The target is a NUDIX domain-containing protein from an unclassified Streptomyces, possibly a single domain of it.

Target sequence: MTSWPRRVGCLWLILDAQGRLLIVEPVHKPGQFQLVGGSAEMDEPPHVAAVREGREEIGLTMVPHTLLCLDYAPANPTRGSTEGYNLVYFHRLQADEAINLNAGTPAGETPELLSYRLLYPEQLDKFCQPYQVRRIRAALAALDDAQERGYLFVGRPVTAA

Starting minibinder sequence: HHHRDDDDENSPENRGLTEEEKHDKIVLTMLTRLRELIEDGTPDALKQAQQLFNASRNYMQAQDIQNAALIALFDKLAVMLKAAQ

Folding the sequences together gives this model.
Amino acid sequence: MTSWPRRVGCLWLILDAQGRLLIVEPVHKPGQFQLVGGSAEMDEPPHVAAVREGREEIGLTMVPHTLLCLDYAPANPTRGSTEGYNLVYFHRLQADEAINLNAGTPAGETPELLSYRLLYPEQLDKFCQPYQVRRIRAALAALDDAQERGYLFVGRPVTAA
Amino acid sequence: HHHRDDDDENSPENRGLTEEEKHDKIVLTMLTRLRELIEDGTPDALKQAQQLFNASRNYMQAQDIQNAALIALFDKLAVMLKAAQ
């Protein structure tokens, strides 16, 4: 092995027609919310993983046309997370789309999610960890202005000197 | 496999648990949220409650949950959910 592996998170920023953001509560982190999505598997392209995760977690087939940002996260041994990149794709909920949590969870396997919320962006601080709030706000900014699309370090833009 | 960027079974809070204790912890987490969703009572909360109830029942059956307190809580929540609809 000549290079160090990185986990690739494939996440969705999802807005409804009212501008509310969909966030989900993982079963292993009750009370903590984050974007829909999960890690790409071995030899799985990130856009394929994003589609799979949308189907599994909320029962929607979303098309990853728009990449809003890539966010590097260092390993966090306290939370048990590994070093990786998180790609944030965009989807606008259509009027005929309903959220069906854990839609792809096989019978008898642990469901990934407890609940979801639709929240306006100013409400995020009460539900998400600070790095998640920064990531989401950067993705929202990139949605409004394509020149804001780019690389983040733990949700913070990096400027060239 | 890794569906979330910060969670796996080897997290610090899961070290040292038996498989039965891990299953019980998951069930308790689901039933605790289920109760809160039922008590919220809004249409969206009750829709989520029905989905979580179905997931909880399927998981408890598949893992053959024997914990009497969890079974009793599940049965109580089933009655509460039916009454809320």

All structures and outcomes here come from computation, and experiments could show different effects on binding.

The mutant R33Y comes out far behind the starting design in the prediction. Arg33, in the binder's first helix, forms a salt bridge with target Glu25 and lies against Leu114 and Ser115. With tyrosine, the model finds no reliable binding mode. Loss of the positive charge paired with Glu25 is a likely cause, and the starting sequence remains the working design.

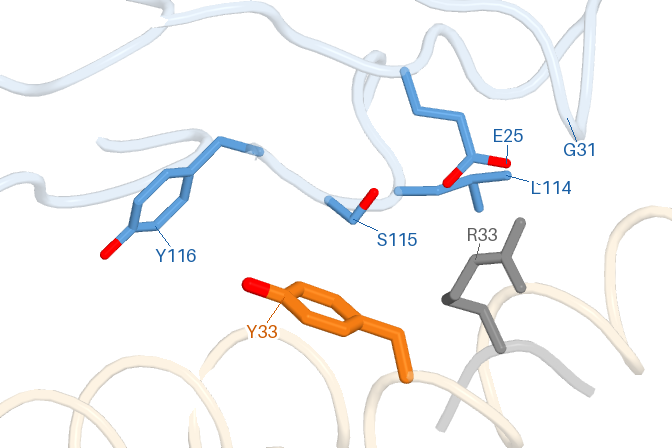
R33Y near target Glu25, Leu114 and Ser115, with the old side chain gray, the new one orange and target residues blue. Dashes in these pictures mark polar contacts in a single prediction; the text follows the consensus of the predictions, so the two can differ.

Combining D5L, L37A and Y59F is predicted to diminish binding sharply. The binder's Asp5, in its N-terminal loop, pairs with target Arg135, Leu37 in the first helix grazes target Leu114, and Tyr59 in the second helix rests on target Glu109 and Thr110. The mutant cannot be placed with confidence, and the loss cannot be assigned to any one replacement.

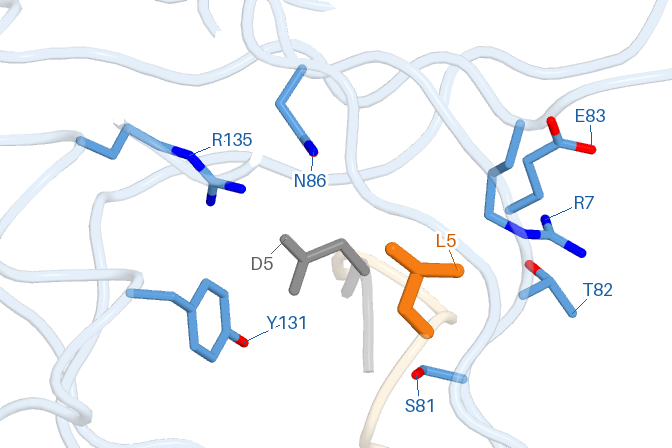
D5L with target Arg7, Tyr131 and Arg135.

With I26Y, predicted affinity falls. Ile26, in the binder's first helix, sits against target Thr110, whereas the tyrosine mutant has no dependable placement. A long aromatic side chain may fit poorly in space suited to a compact, branched one.

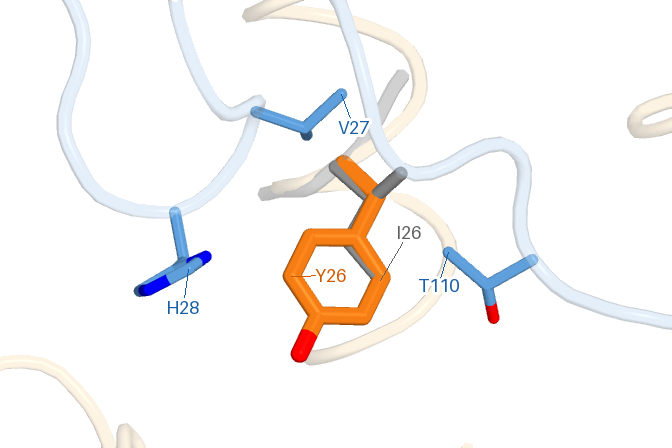
I26Y beside target Val27, His28 and Thr110.

L52A makes the binder much less likely to bind, by the model. Leu52, in the second helix, only brushes target Leu114, yet shortening it leaves the complex uncertain. So light a contact does not explain the loss, and the leucine may also support packing between the binder's helices.

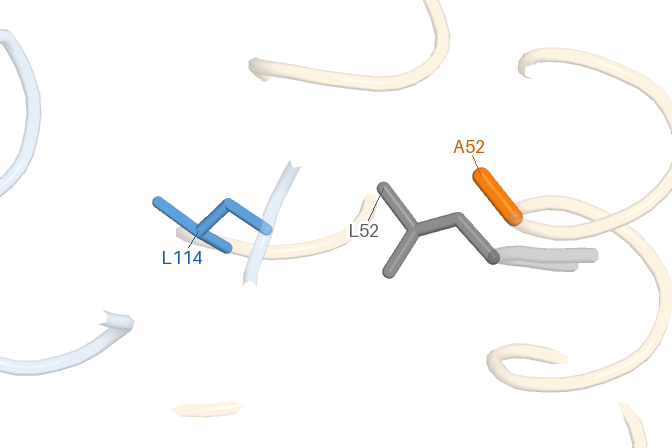
L52A next to target Leu114.

For L52Y, Y59F and A62V together, the predicted effect is strongly negative. All lie in the binder's second helix, where Leu52 approaches target Leu114, Tyr59 covers Glu109 and Thr110, and Ala62 meets Gly108. No trustworthy complex emerges. Added bulk at 52 or 62 could crowd the fit, and the missing hydroxyl at 59 could matter, but these effects are not separated.

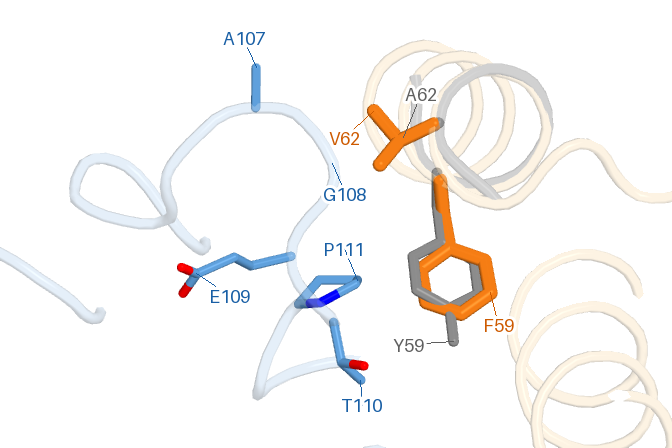
Y59F and A62V, overlaid on the working design's pose, along target Ala107 to Pro111.

The mutant carrying D5N, D6V and L52F falls well behind in the prediction. It removes the charge that binder Asp5 offers target Arg135, makes the loosely engaged Asp6 hydrophobic, and puts a ring near target Leu114. Its position on the target is unresolved. Every change at 52 so far accompanies a large loss, although only alanine is tested alone.

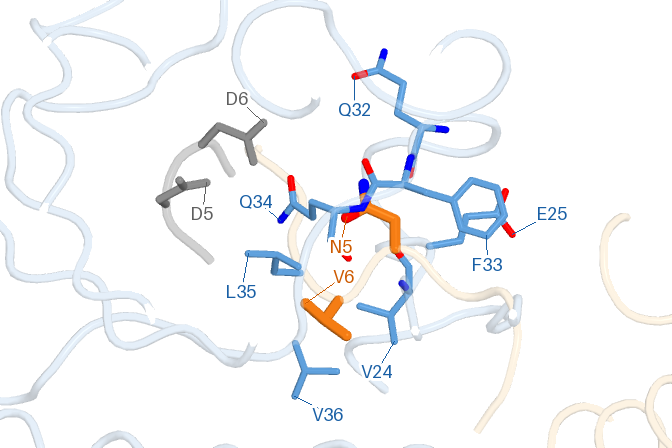
D6V and D5N, overlaid on the working design's pose, with target Glu25, Gln34 and Leu35.

D6Q leaves predicted affinity about the same. Binder Asp6 makes only glancing contacts, including with target Ser81 and Tyr131. Glutamine packs against both, hydrogen-bonds to Tyr131 and Arg135, and gains a backbone hydrogen bond to Arg7. These bonds may merely replace bonds to water, and the replacement is not kept.

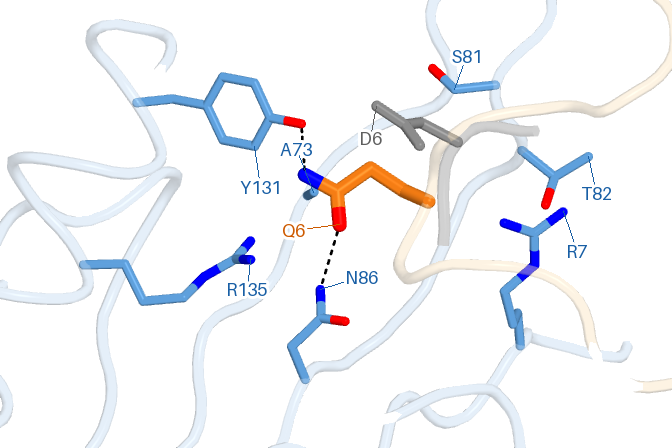
D6Q among target Arg7, Ser81, Tyr131 and Arg135.

Together, P12A, R33M and A55P are predicted to diminish binding greatly. Binder Pro12 is a loop residue that skims target Thr78, Arg33 pairs with target Glu25, and Ala55 lies against target Pro111. The model cannot settle on a complex. Methionine cannot form the salt bridge, and proline may distort the second helix, so either could contribute.

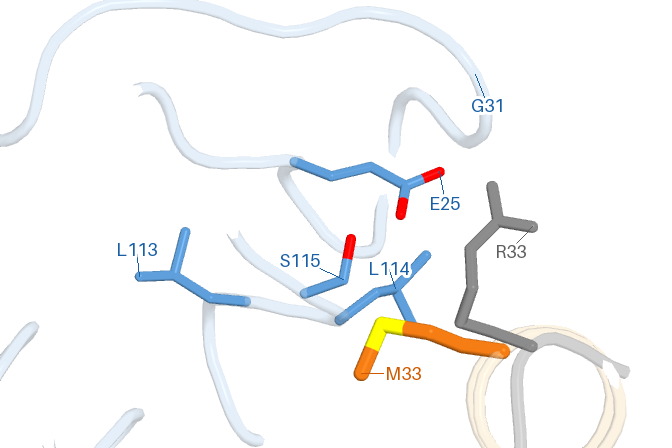
R33M, overlaid on the working design's pose, near target Glu25, Leu114 and Ser115.

The combination of R4D, T29R and K47E comes out level in the prediction. Binder Arg4 forms a salt bridge with target Glu57, lies on Gln34 and hydrogen-bonds to the backbone of Leu35 and Gly37, whereas aspartate only skims Arg7 and Gly37 to Ser39. In the binder's first helix, Thr29 touches target Pro30 and Leu114, while arginine contacts Val27, His28 and Pro30 and bonds to the Val27 backbone. Position 47 loses a faint contact with target Ala98 and Ile99. Gains may offset losses, and the working design is unchanged.

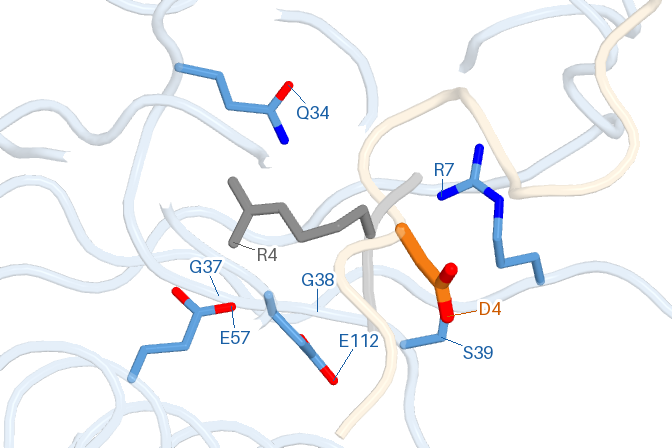
R4D with target Gln34, Gly37 and Glu57.

D6N has no appreciable predicted effect. Asparagine settles against target Ser81, which aspartate only brushes, and binder Arg4 gains a backbone hydrogen bond to target Arg7. As with glutamine, a neutral polar side chain appears to serve about as well as the acid, and Asp6 stays.

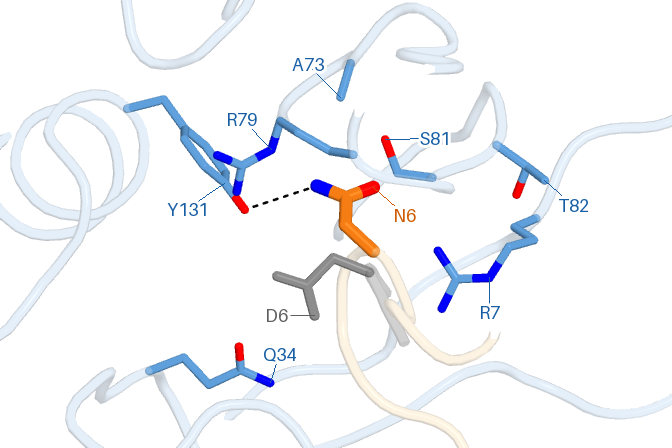
D6N near target Arg7, Ser81 and Tyr131.

With H23K, predicted affinity rises markedly, and this mutant becomes the working design. Neither histidine nor lysine at this position in the binder's first helix makes lasting contact with the target, so contacts do not explain the gain. Lysine's greater helix propensity or its positive charge might help indirectly.

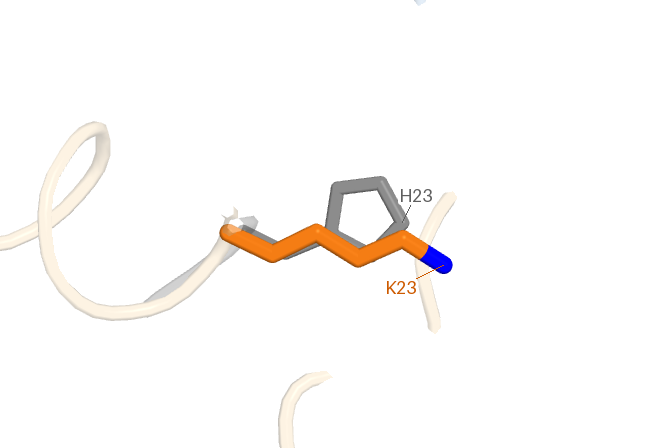
H23K, with no target residue close enough to be drawn.

S56A is about as likely to bind as the working design, by the model. Neither serine nor alanine at this site in the binder's second helix engages the target steadily. The hydroxyl appears to matter little, and the replacement is not carried forward.

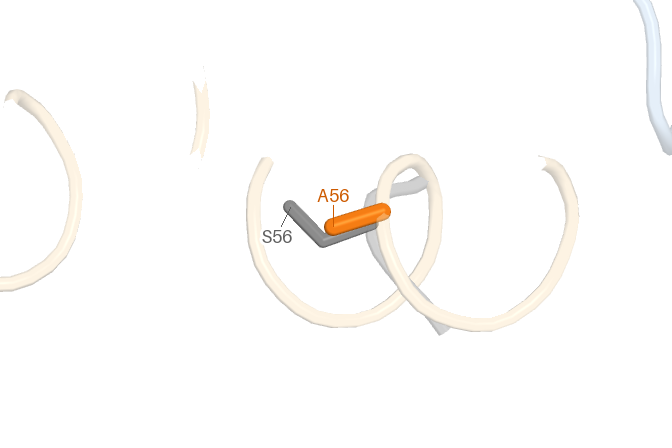
S56A, with no target residue within drawing range.

The predicted effect of R4F is negative. The binder gives up the salt bridge to target Glu57, the backbone bonds to Leu35 and Gly37 and the packing on Gln34, and phenylalanine rests on Pro26 instead. The ring seems a poor substitute in this polar site, though the level result with R4D and its accompanying replacements suggests that arginine is not indispensable.

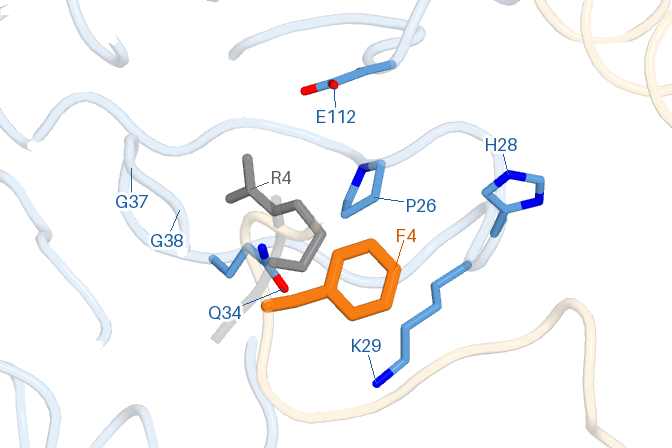
R4F among target Pro26, Gln34 and Gly37.

With D8F, R33L and A55M, predicted affinity falls steeply. Binder Asp8 is a loop residue with a marginal contact to target Gly80, Arg33 supplies the salt bridge to target Glu25, and Ala55 fits against target Pro111. No credible binding mode remains. Losing Arg33 again accompanies a large drop, but crowding by Met55 or the new ring at 8 could share responsibility.

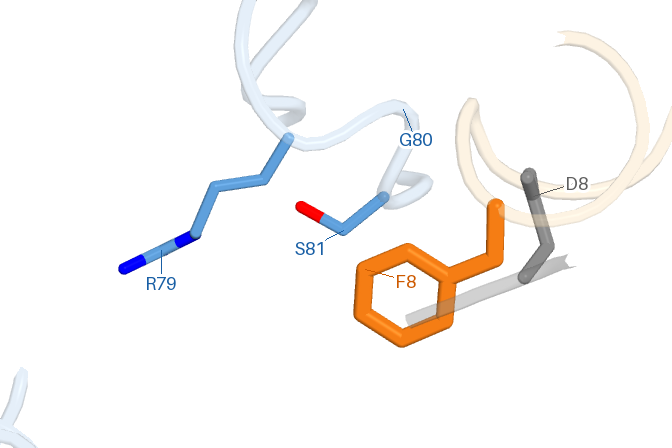
D8F, overlaid on the working design's pose, beside target Arg79, Gly80 and Ser81.

Jointly, R4H, D5F and K47I are predicted to boost binding, and all enter the working design. Binder His4 lacks arginine's polar network and only grazes target Gly38, Ser39 and Glu112. Phe5 keeps the backbone hydrogen bond to target Arg7 and trades the Arg135 salt bridge for packing on Arg7, as aromatic rings often do with arginine. Ile47 has no persistent target contact. The new packing may help, but no replacement is isolated. The result does suggest that the earlier losses involving D5L and D5N need not stem from the missing salt bridge.

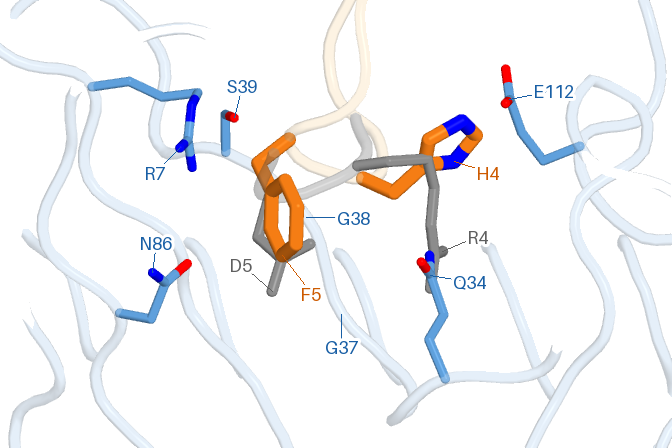
D5F and R4H with target Arg7, Gly38, Ser39 and Glu112.

M30I comes out ahead in the prediction and is retained. In the binder's first helix, Met30 lies on target Pro111 and Leu114, and isoleucine keeps both while adding Val27. Its branched, less flexible side chain probably fills this hydrophobic patch better. Elsewhere, binder His1 gains a hydrogen bond to target Glu41, and binder Asp7 packs on Ser81 and bonds to Tyr131. The contacts of binder Arg33 with Ser115 and of binder Ala62 with Gly108 are lost.

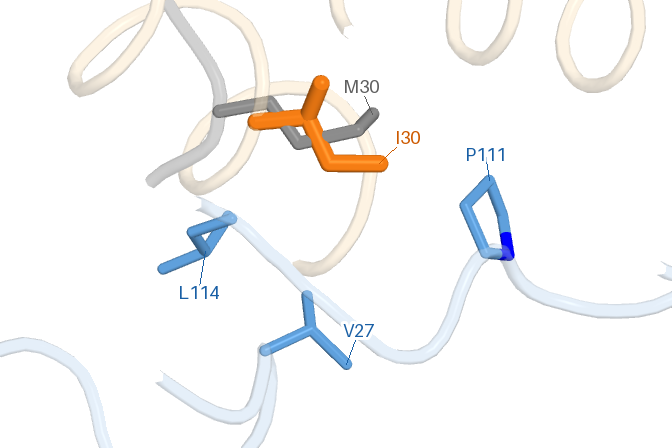
M30I against target Val27, Pro111 and Leu114.

The best design overall carries R4H, D5F, H23K, M30I and K47I. It comes out far ahead of the starting design in the prediction, with a confidently modelled interface.

Final sequence: HHHHFDDDENSPENRGLTEEEKKDKIVLTILTRLRELIEDGTPDALIQAQQLFNASRNYMQAQDIQNAALIALFDKLAVMLKAAQ

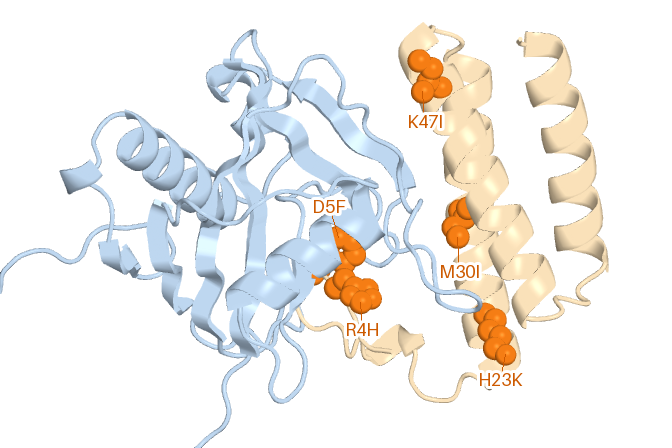
The whole final complex, with the target pale blue, the binder pale orange and side chains that differ from the start as orange spheres.

The predictions favor a binder that covers target Val27, Pro111 and Leu114 with medium-sized aliphatic side chains and offers a positive charge to Glu25. Binder Ile30, Leu52 and Arg33 fill these roles, flanked by Ile26 on target His28 and Thr110 and by Thr29 on Pro30. In the binder's second helix, small Ala55 and aromatic Tyr59 lie along target Glu109 to Pro111. Gln48, Gln51 and Gln63 supply amides that bond to the target backbone at Tyr116, at Ile99 and Leu101, and at Gly108, respectively, although these glutamines are never varied.

The binder's N-terminal loop appears more adaptable. In the final model, Phe5 lies against target Pro26, Glu57, Glu112 and Leu113, Asp6 takes over the salt bridge to Arg135, and Asp7 bonds to Tyr131. Away from the contact surface, lysine is favored over histidine at binder position 23. The clearest things to avoid, by the model, are tyrosine at 26 or 33, alanine at 52 and phenylalanine at 4. Other uncharged residues at 33, rings at 52, proline or methionine at 55, and phenylalanine at 59 are also suspect, but they appear only in combined mutants.